Our target is a bacterial addiction module toxin of the RelE/StbE family. The site combines a strand near its amino terminus with a neighboring helical surface, where hydrophobic side chains lie among charged ones.

Here is the target: MGFSIRIKQSAAKALAGIDKKDRLRLVSAIDELAENPYRGSALKGDLTGLRRIRVGNYRVVYEIREGELIVLVVRIAHRREVYRR

And here is our starting nanobody: QLQLVESGGGLVQAGGSMRLSCAASGSSSFFYAGWHRQAPGKQRELVAAIDDDVTRYDDSVKGRFTISRDNTKNTVYLQMNSLKVEDTAVYYCARLQLRSGGWFTYWGQGTQVTVSS

Computed backbone of the complex, before any changes:
């Protein structure tokens, strides 16, 4: 079995507030990270160690915990808000 | 603890149909389930996903596969029609479930689907 997905509670809360069509796109894209967690772009600066994928108007920020085989989703936000909060 | 049990796999002729089931024990609310498959020598891939009543499909199975759910039985189904040899794989159901600290993926043990020509 490859990587397991974990979505932090704060990111899960953001998902719950998103309409179900966009939420399905987001969650299925996150689920696909279990198969290839390195497909996202590596982030720099203060966000070093994190990666990002883009899903429509949303951004998913996550960490690969390779030793544990976990993909930890830490933030989900609309593209205009991902870095403000 | 949540356990997922897949059933319904087996051997089928090309052009045939088959229905997979994924039942969950230890009922708790969820809104996402996905069916993945892994063919020999290939990476596991998501083929169908459902959130409440909204569905998505990989292009390779659109029009042939239908994902659905029965909330009274806490069960997710994959109806597979017009099966092709290329559909041969182990099929896994996945479900994101709320736990302390967030959502966690749970996987079934898998069920083999073999499509013969």
């Amino acid at each position: 079995m490859g990587f397991s997905i974990r979505i932090k509670q704060s990111a899960a809360k953001a998902l719950a507030g998103i309409d179900k069509k966009d939420r399905l796109r987001l969650v299925s894209a996150i689920d696909e990270l279990a198969e290839n967690p390195y497909r996202g772009s590596a982030l720099k600066g203060d966000l070093t160690g994190l990666r990002r994928i883009r899903v429509g108007n949303y951004r998913v920020v996550y960490e690969i915990r390779e030793g544990e085989l976990i993909v930890l989703v830490v933030r989900i936000a609309h593209r205009r808000e991902v870095y403000r909060r | 603890q949540l356990q997922l049990v897949e059933s319904g796999g087996g051997l089928v002729q090309a052009g045939g149909s088959m229905r997979l089931s994924c039942a969950a024990s230890g009922s708790s609310s969820f809104f996402y389930a996905g069916w993945h498959r892994q063919a020999p020598g290939k990476q596991r891939e998501l083929v169908a996903a459902i959130d409440d009543d909204v569905t998505r499909y990989d292009d390779s199975v659109k029009g042939r596969f239908t994902i659905s759910r029965d909330n009274t039985k806490n069960t997710v189904y994959l109806q597979m029609n017009s099966l092709k040899v290329e559909d041969t794989a182990v099929y896994y159901c996945a479900r994101l479930q709320l736990r302390s600290g967030g959502w966690f993926t749970y996987w079934g043990q898998g069920t083999q689907v073999t499509v013969s020509s």

All structures and binding effects are computed rather than measured, so they may be mistaken. Numbering runs sequentially along each chain, with no antibody scheme.

At the start, the binder's CDR3 loop pairs backbone to backbone with the target's strand, while CDR1, CDR2 and part of the framework cover the helical surface.

The first mutant changes the binder's Asp52 to Tyr and Thr105 to Leu. Asp52, in CDR2, forms a salt bridge with target Lys20, and Thr105, in CDR3, pairs with the backbone of target Ile5. Predicted binding is weaker. No reliable bound arrangement emerges, so the missing charge is only a suspect.

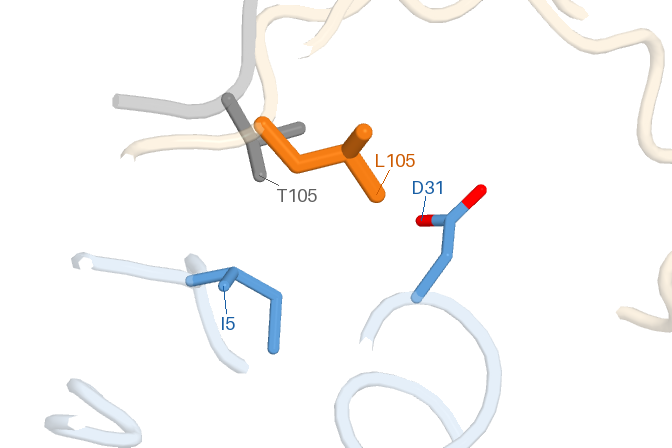
Thr105 to Leu is overlaid on the earlier pose, with the old side chain gray, the new one orange, and target Ile5 and Asp31 blue. Here and below, any dashes link polar atoms that lie close in one sampled model; the text goes by what most predictions agree on, which may be fewer bonds.

Next come Phe31 to Trp in CDR1 and Asp53 to Glu in CDR2. Phe31 rests against target Arg23, and Asp53 forms a salt bridge with target Lys20. The prediction is essentially unchanged, so we keep the starting design. The larger ring also reaches target Leu15, while the glutamate only grazes Lys20, and these effects may cancel.

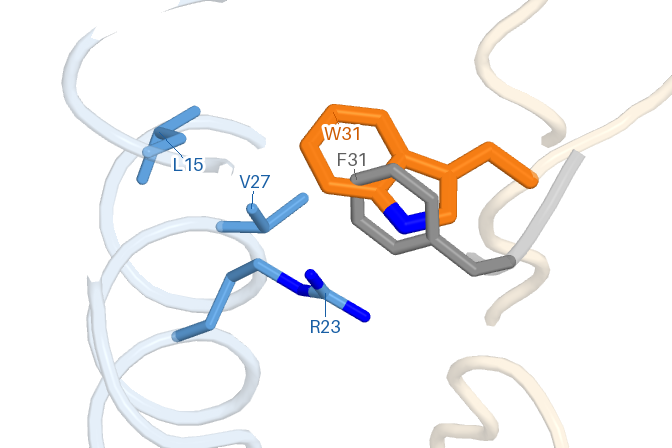
Phe31 to Trp is shown with target Leu15, Arg23 and Val27.

Now take Val54 to Tyr and Gly101 to Arg. Val54, in CDR2, touches target Lys20 and Leu24, and Gly101, in CDR3, shares a backbone hydrogen bond with target Gln9. The pair is computed to be unfavorable. The binder's placement becomes uncertain, perhaps from added bulk at either position.

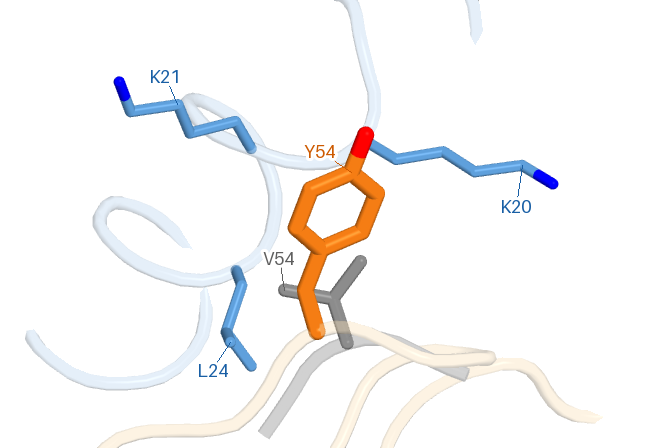
Val54 to Tyr appears beside target Lys20, Lys21 and Leu24.

What about Tyr32 to Phe with Leu96 to Asp? Tyr32, in CDR1, lies across target Leu24, Val27 and Ser28 and hydrogen bonds to Asp31. Leu96, in CDR3, touches target Ile7 and Val27. This is a predicted loss, with no dependable pose. Removing the hydroxyl could cost something, as could putting a charge against hydrophobic side chains.

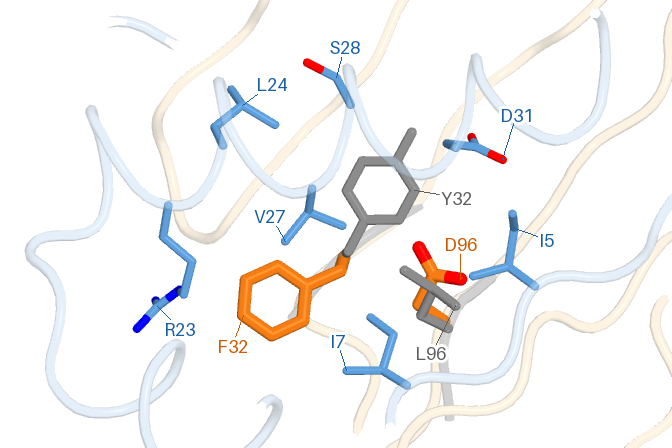
Tyr32 to Phe and Leu96 to Asp are overlaid on the earlier pose near target Ile7, Val27 and Asp31.

In CDR2, we have Val54 to Trp and Arg56 to Asp. Both original residues touch target Leu24, and Arg56 sits near the similarly charged target Arg25. Predicted binding is weaker, and the complex is poorly defined. Reversing the charge should relieve repulsion, but lost packing or the bulky tryptophan may outweigh that.

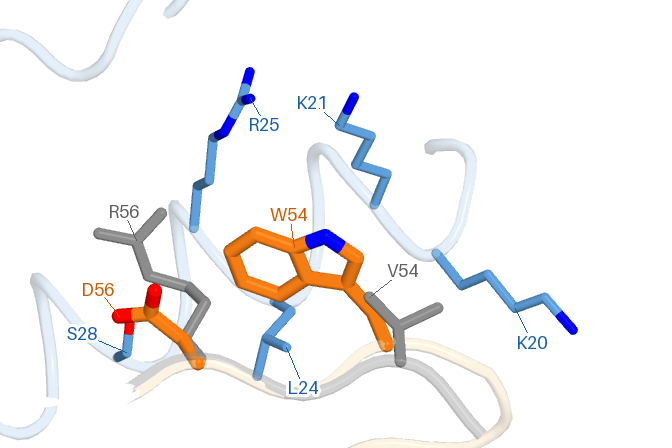
Val54 to Trp and Arg56 to Asp are overlaid on the earlier pose near target Lys20, Leu24 and Arg25.

In CDR3, consider Gly102 to Leu and Trp103 to Tyr. Gly102 skims target Ile7, Lys8 and Gln9, while Trp103 pairs with the Ile7 backbone and touches target Ala12 and Leu15. The result is a predicted loss. Without a trustworthy pose, we cannot say which substitution is responsible.

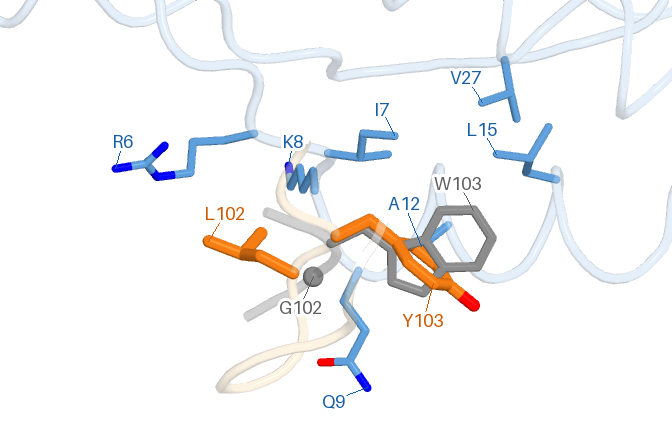
Gly102 to Leu and Trp103 to Tyr are shown with target Arg6 through Gln9, Ala12 and Leu15.

Another mutant combines Tyr32 to Thr with Asp51 to Asn. Tyr32 covers the helix around target Val27, and Asp51, in CDR2, forms a salt bridge with target Arg23. This is computed to be unfavorable. The binder finds no clear placement, plausibly because it gives up both a ring and a charge.

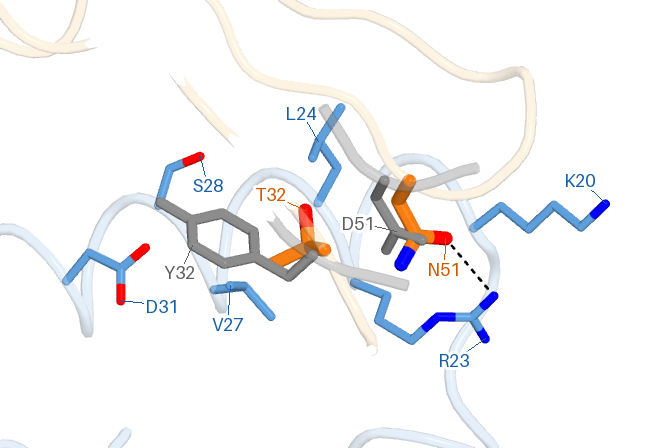
Tyr32 to Thr and Asp51 to Asn appear with target Arg23, Leu24, Val27 and Asp31.

Then come Ile50 to Leu and Gly101 to Ser. Ile50, in CDR2, just brushes target Leu24, and Gly101 has its backbone bond to target Gln9. Predicted binding is weaker, with no reliable contacts to explain why.

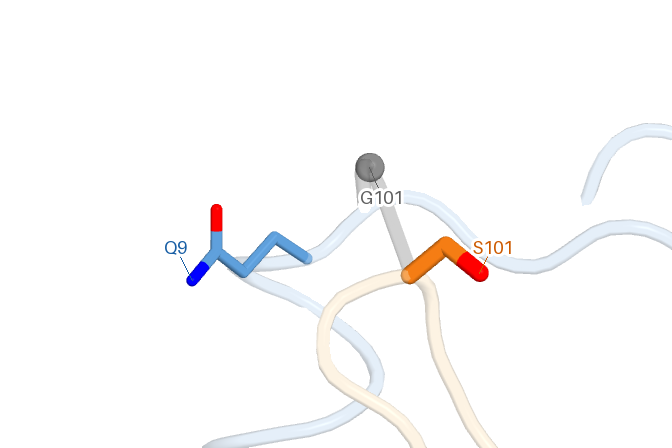
Gly101 to Ser is shown beside target Gln9.

Still on the starting design, we take Gly102 to Asp and Trp103 to Tyr. Recall that the glycine skims the target's strand and the tryptophan touches Ile7, Ala12 and Leu15. The predicted gain is large, and this becomes the best design so far.

Asp102 forms a salt bridge with target Arg6, lies against Ile7 and Lys8, and hydrogen bonds to the Gln9 backbone. Tyr103 keeps the strand pairing and touches Ile7 and Ala12. Elsewhere, the binder's Tyr32 moves its hydrogen bond to target Ser28, and Thr105 gains one to target Asp31. The same tyrosine fared poorly beside Leu102, which points to the aspartate, probably because it complements this basic stretch. The tyrosine's own effect remains unknown.

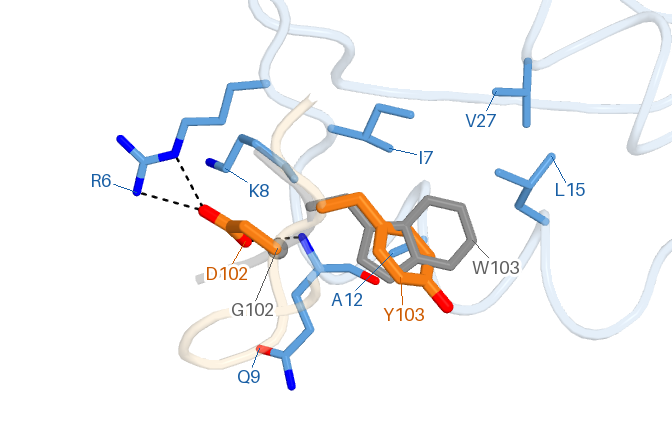
Gly102 to Asp and Trp103 to Tyr are shown with target Arg6 through Gln9, Ala12 and Leu15.

Carrying both forward, we add Gly101 to Asp. The glycine now only grazes target Gln9 and Ala12. Predicted binding is much weaker, and the pose becomes uncertain. The loop may need a backbone shape that glycine adopts most easily.

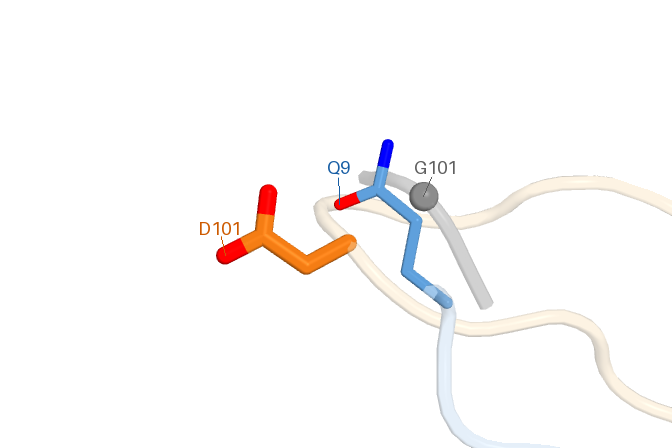
Gly101 to Asp appears beside target Gln9.

Next is Thr105 to Ile. The threonine pairs with target Ile5 and hydrogen bonds to Asp31. This is computed to be favorable, and the mutant is now the best design so far. Isoleucine keeps the backbone pairing and touches both residues, while the binder's Tyr32 regains its bond to Asp31. Like threonine, and unlike leucine, isoleucine branches at the beta carbon, which suits strands, and its greater hydrophobicity probably suits Ile5.

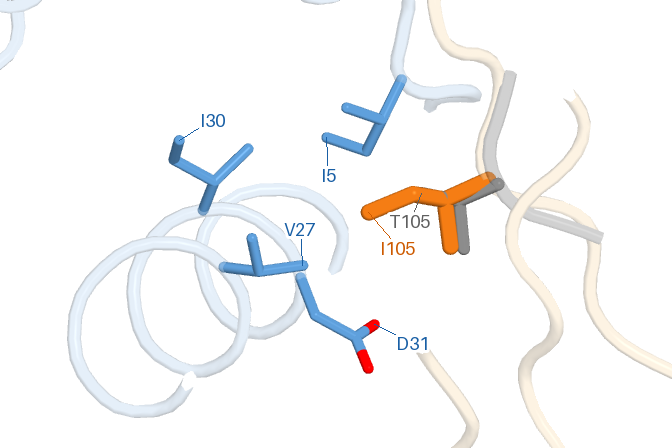
Thr105 to Ile is shown with target Ile5, Val27, Ile30 and Asp31.

On that background come Phe31 to Asn and Gly101 to Asp. Phe31 rests on target Arg23 and Val27, and Gly101 brushes target Gln9 and Ala12. We see a large predicted loss. Asn31 makes no lasting contact, and the binder's Tyr103 loses its packing against target Ile7 and Leu15, so both loops may suffer.

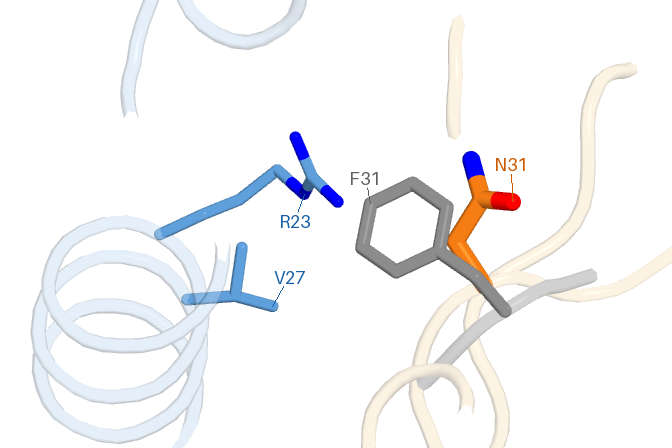
Phe31 to Asn appears with target Arg23 and Val27.

Now consider Arg99 to Asp, at a CDR3 position with no consistent target contact. It is computed to be strongly unfavorable. The aspartate makes none either, so direct contacts do not explain this. Some packing is lost elsewhere, and the charge reversal may alter the loop's shape or electrostatics.

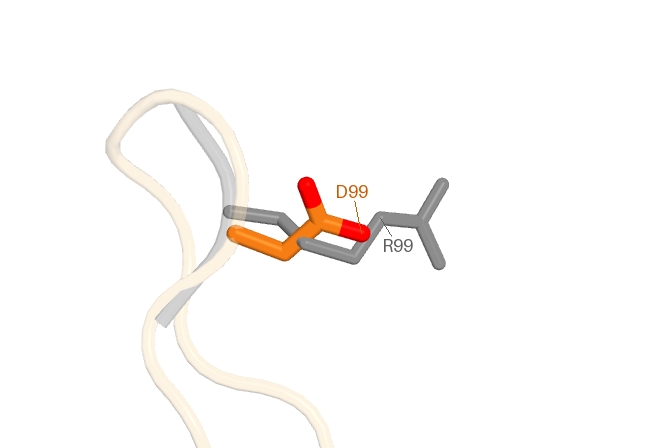
Arg99 to Asp is shown, with no target residue near enough to draw.

The next mutant pairs Asp52 to Gly with Phe104 to Val. Asp52 has its salt bridge to target Lys20, and Phe104, in CDR3, leans on target Arg6. Predicted binding is weaker. The salt bridge disappears, while valine still touches Arg6. Either the lost charge or the lost ring could matter.

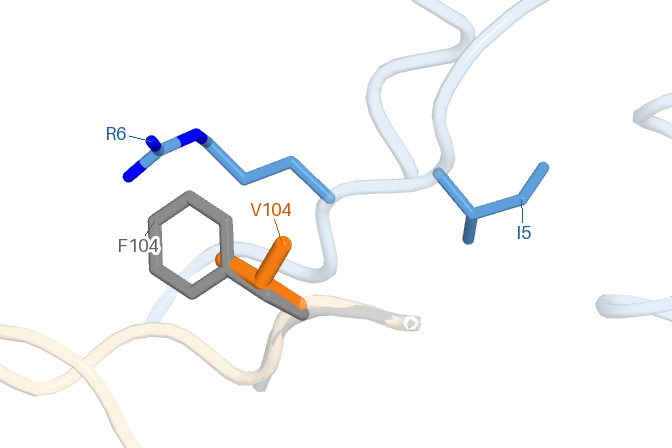
Phe104 to Val appears beside target Ile5 and Arg6.

Take Val54 to Ala with Gly101 to Asp. Val54 touches target Lys20 and Leu24, and Gly101 lies near target Gln9. The predicted loss is large. Alanine no longer reaches Leu24, and the binder's Tyr103 leaves target Leu15, though Asp101 alone might account for the outcome.

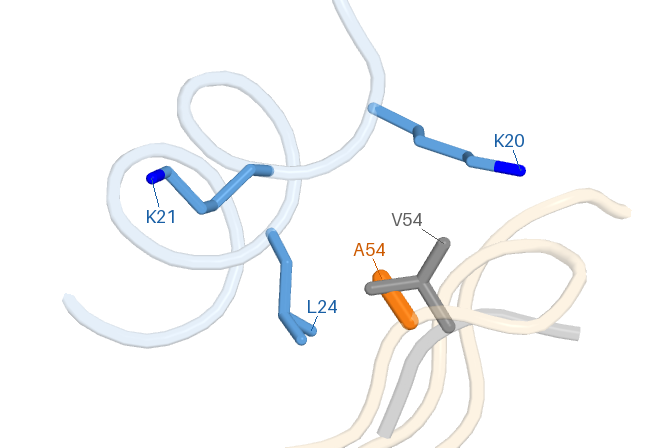
Val54 to Ala is shown with target Lys20, Lys21 and Leu24.

What about Arg56 to Lys with Gly101 to Asp? Arg56 lies against target Leu24 and Arg25, and Gly101 grazes target Gln9. Predicted binding is far weaker. Lysine keeps Leu24 and avoids Arg25, but the binder's Phe31 loses its helix contacts. Any relief from repulsion is probably swamped by Asp101.

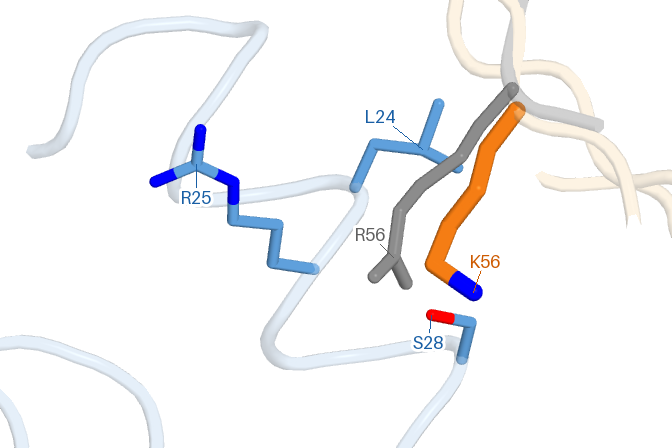
Arg56 to Lys appears with target Leu24, Arg25 and Ser28.

Then we have Asp51 to Ile. The aspartate touches target Lys20 and Leu24 and forms a salt bridge with Arg23. This is computed to be highly unfavorable. Isoleucine touches Arg23, Leu24 and Val27, but the bridge is gone, as is the one from neighboring Asp52 to target Lys20. Hydrophobic contact apparently cannot replace charge pairing here.

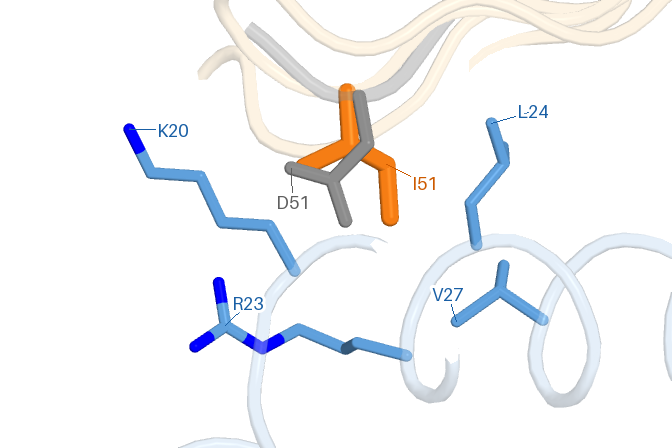
Asp51 to Ile is shown with target Lys20, Arg23, Leu24 and Val27.

Now Gly101 to Asp comes alone, with Ile105 in place and the glycine lightly touching target Gln9 and Ala12. It gives a large predicted loss. Asp101 settles against Gln9, but Tyr103 loses its packing on target Ile7, which fits the idea that the loop's shape depends on glycine.

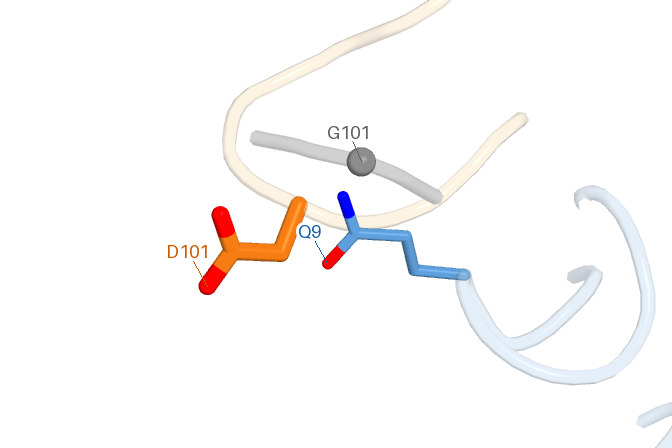
Gly101 to Asp is shown next to target Gln9.

The best design overall therefore carries Gly102 to Asp, Trp103 to Tyr and Thr105 to Ile. Its interface is confidently modelled, and its predicted binding is much stronger than at the start.

Here is its sequence: QLQLVESGGGLVQAGGSMRLSCAASGSSSFFYAGWHRQAPGKQRELVAAIDDDVTRYDDSVKGRFTISRDNTKNTVYLQMNSLKVEDTAVYYCARLQLRSGDYFIYWGQGTQVTVSS

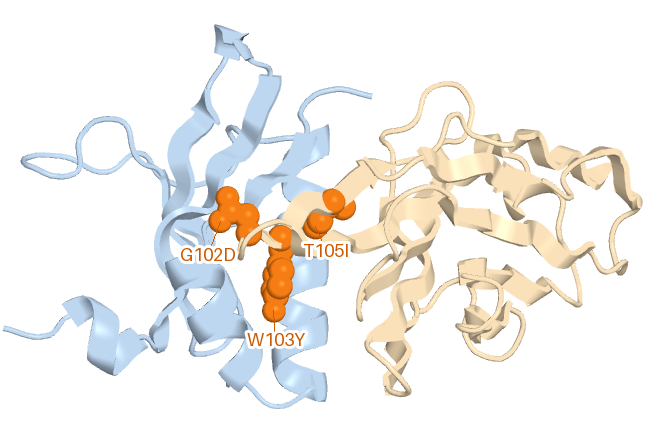
The final complex shows the target in pale blue, the binder in pale orange and the substituted side chains as orange spheres.

So what does this target want? Along its strand, the predictions favor backbone pairing through binder positions 103 and 105, with an aromatic at 103 and a beta-branched hydrophobic residue at 105, plus an aspartate at 102 facing target Arg6. On the helical surface, they favor an acid at binder position 51 for target Arg23. Paired substitutions suggest, less firmly, keeping the binder's Asp52 for target Lys20, aromatics at 31 and 32, and moderately sized hydrophobic residues at 54 and 96. The predictions argue against trading salt bridges for bulk, and against adding acids indiscriminately: aspartate is strongly disfavored at binder positions 99 and 101, where arginine and glycine are best left in place.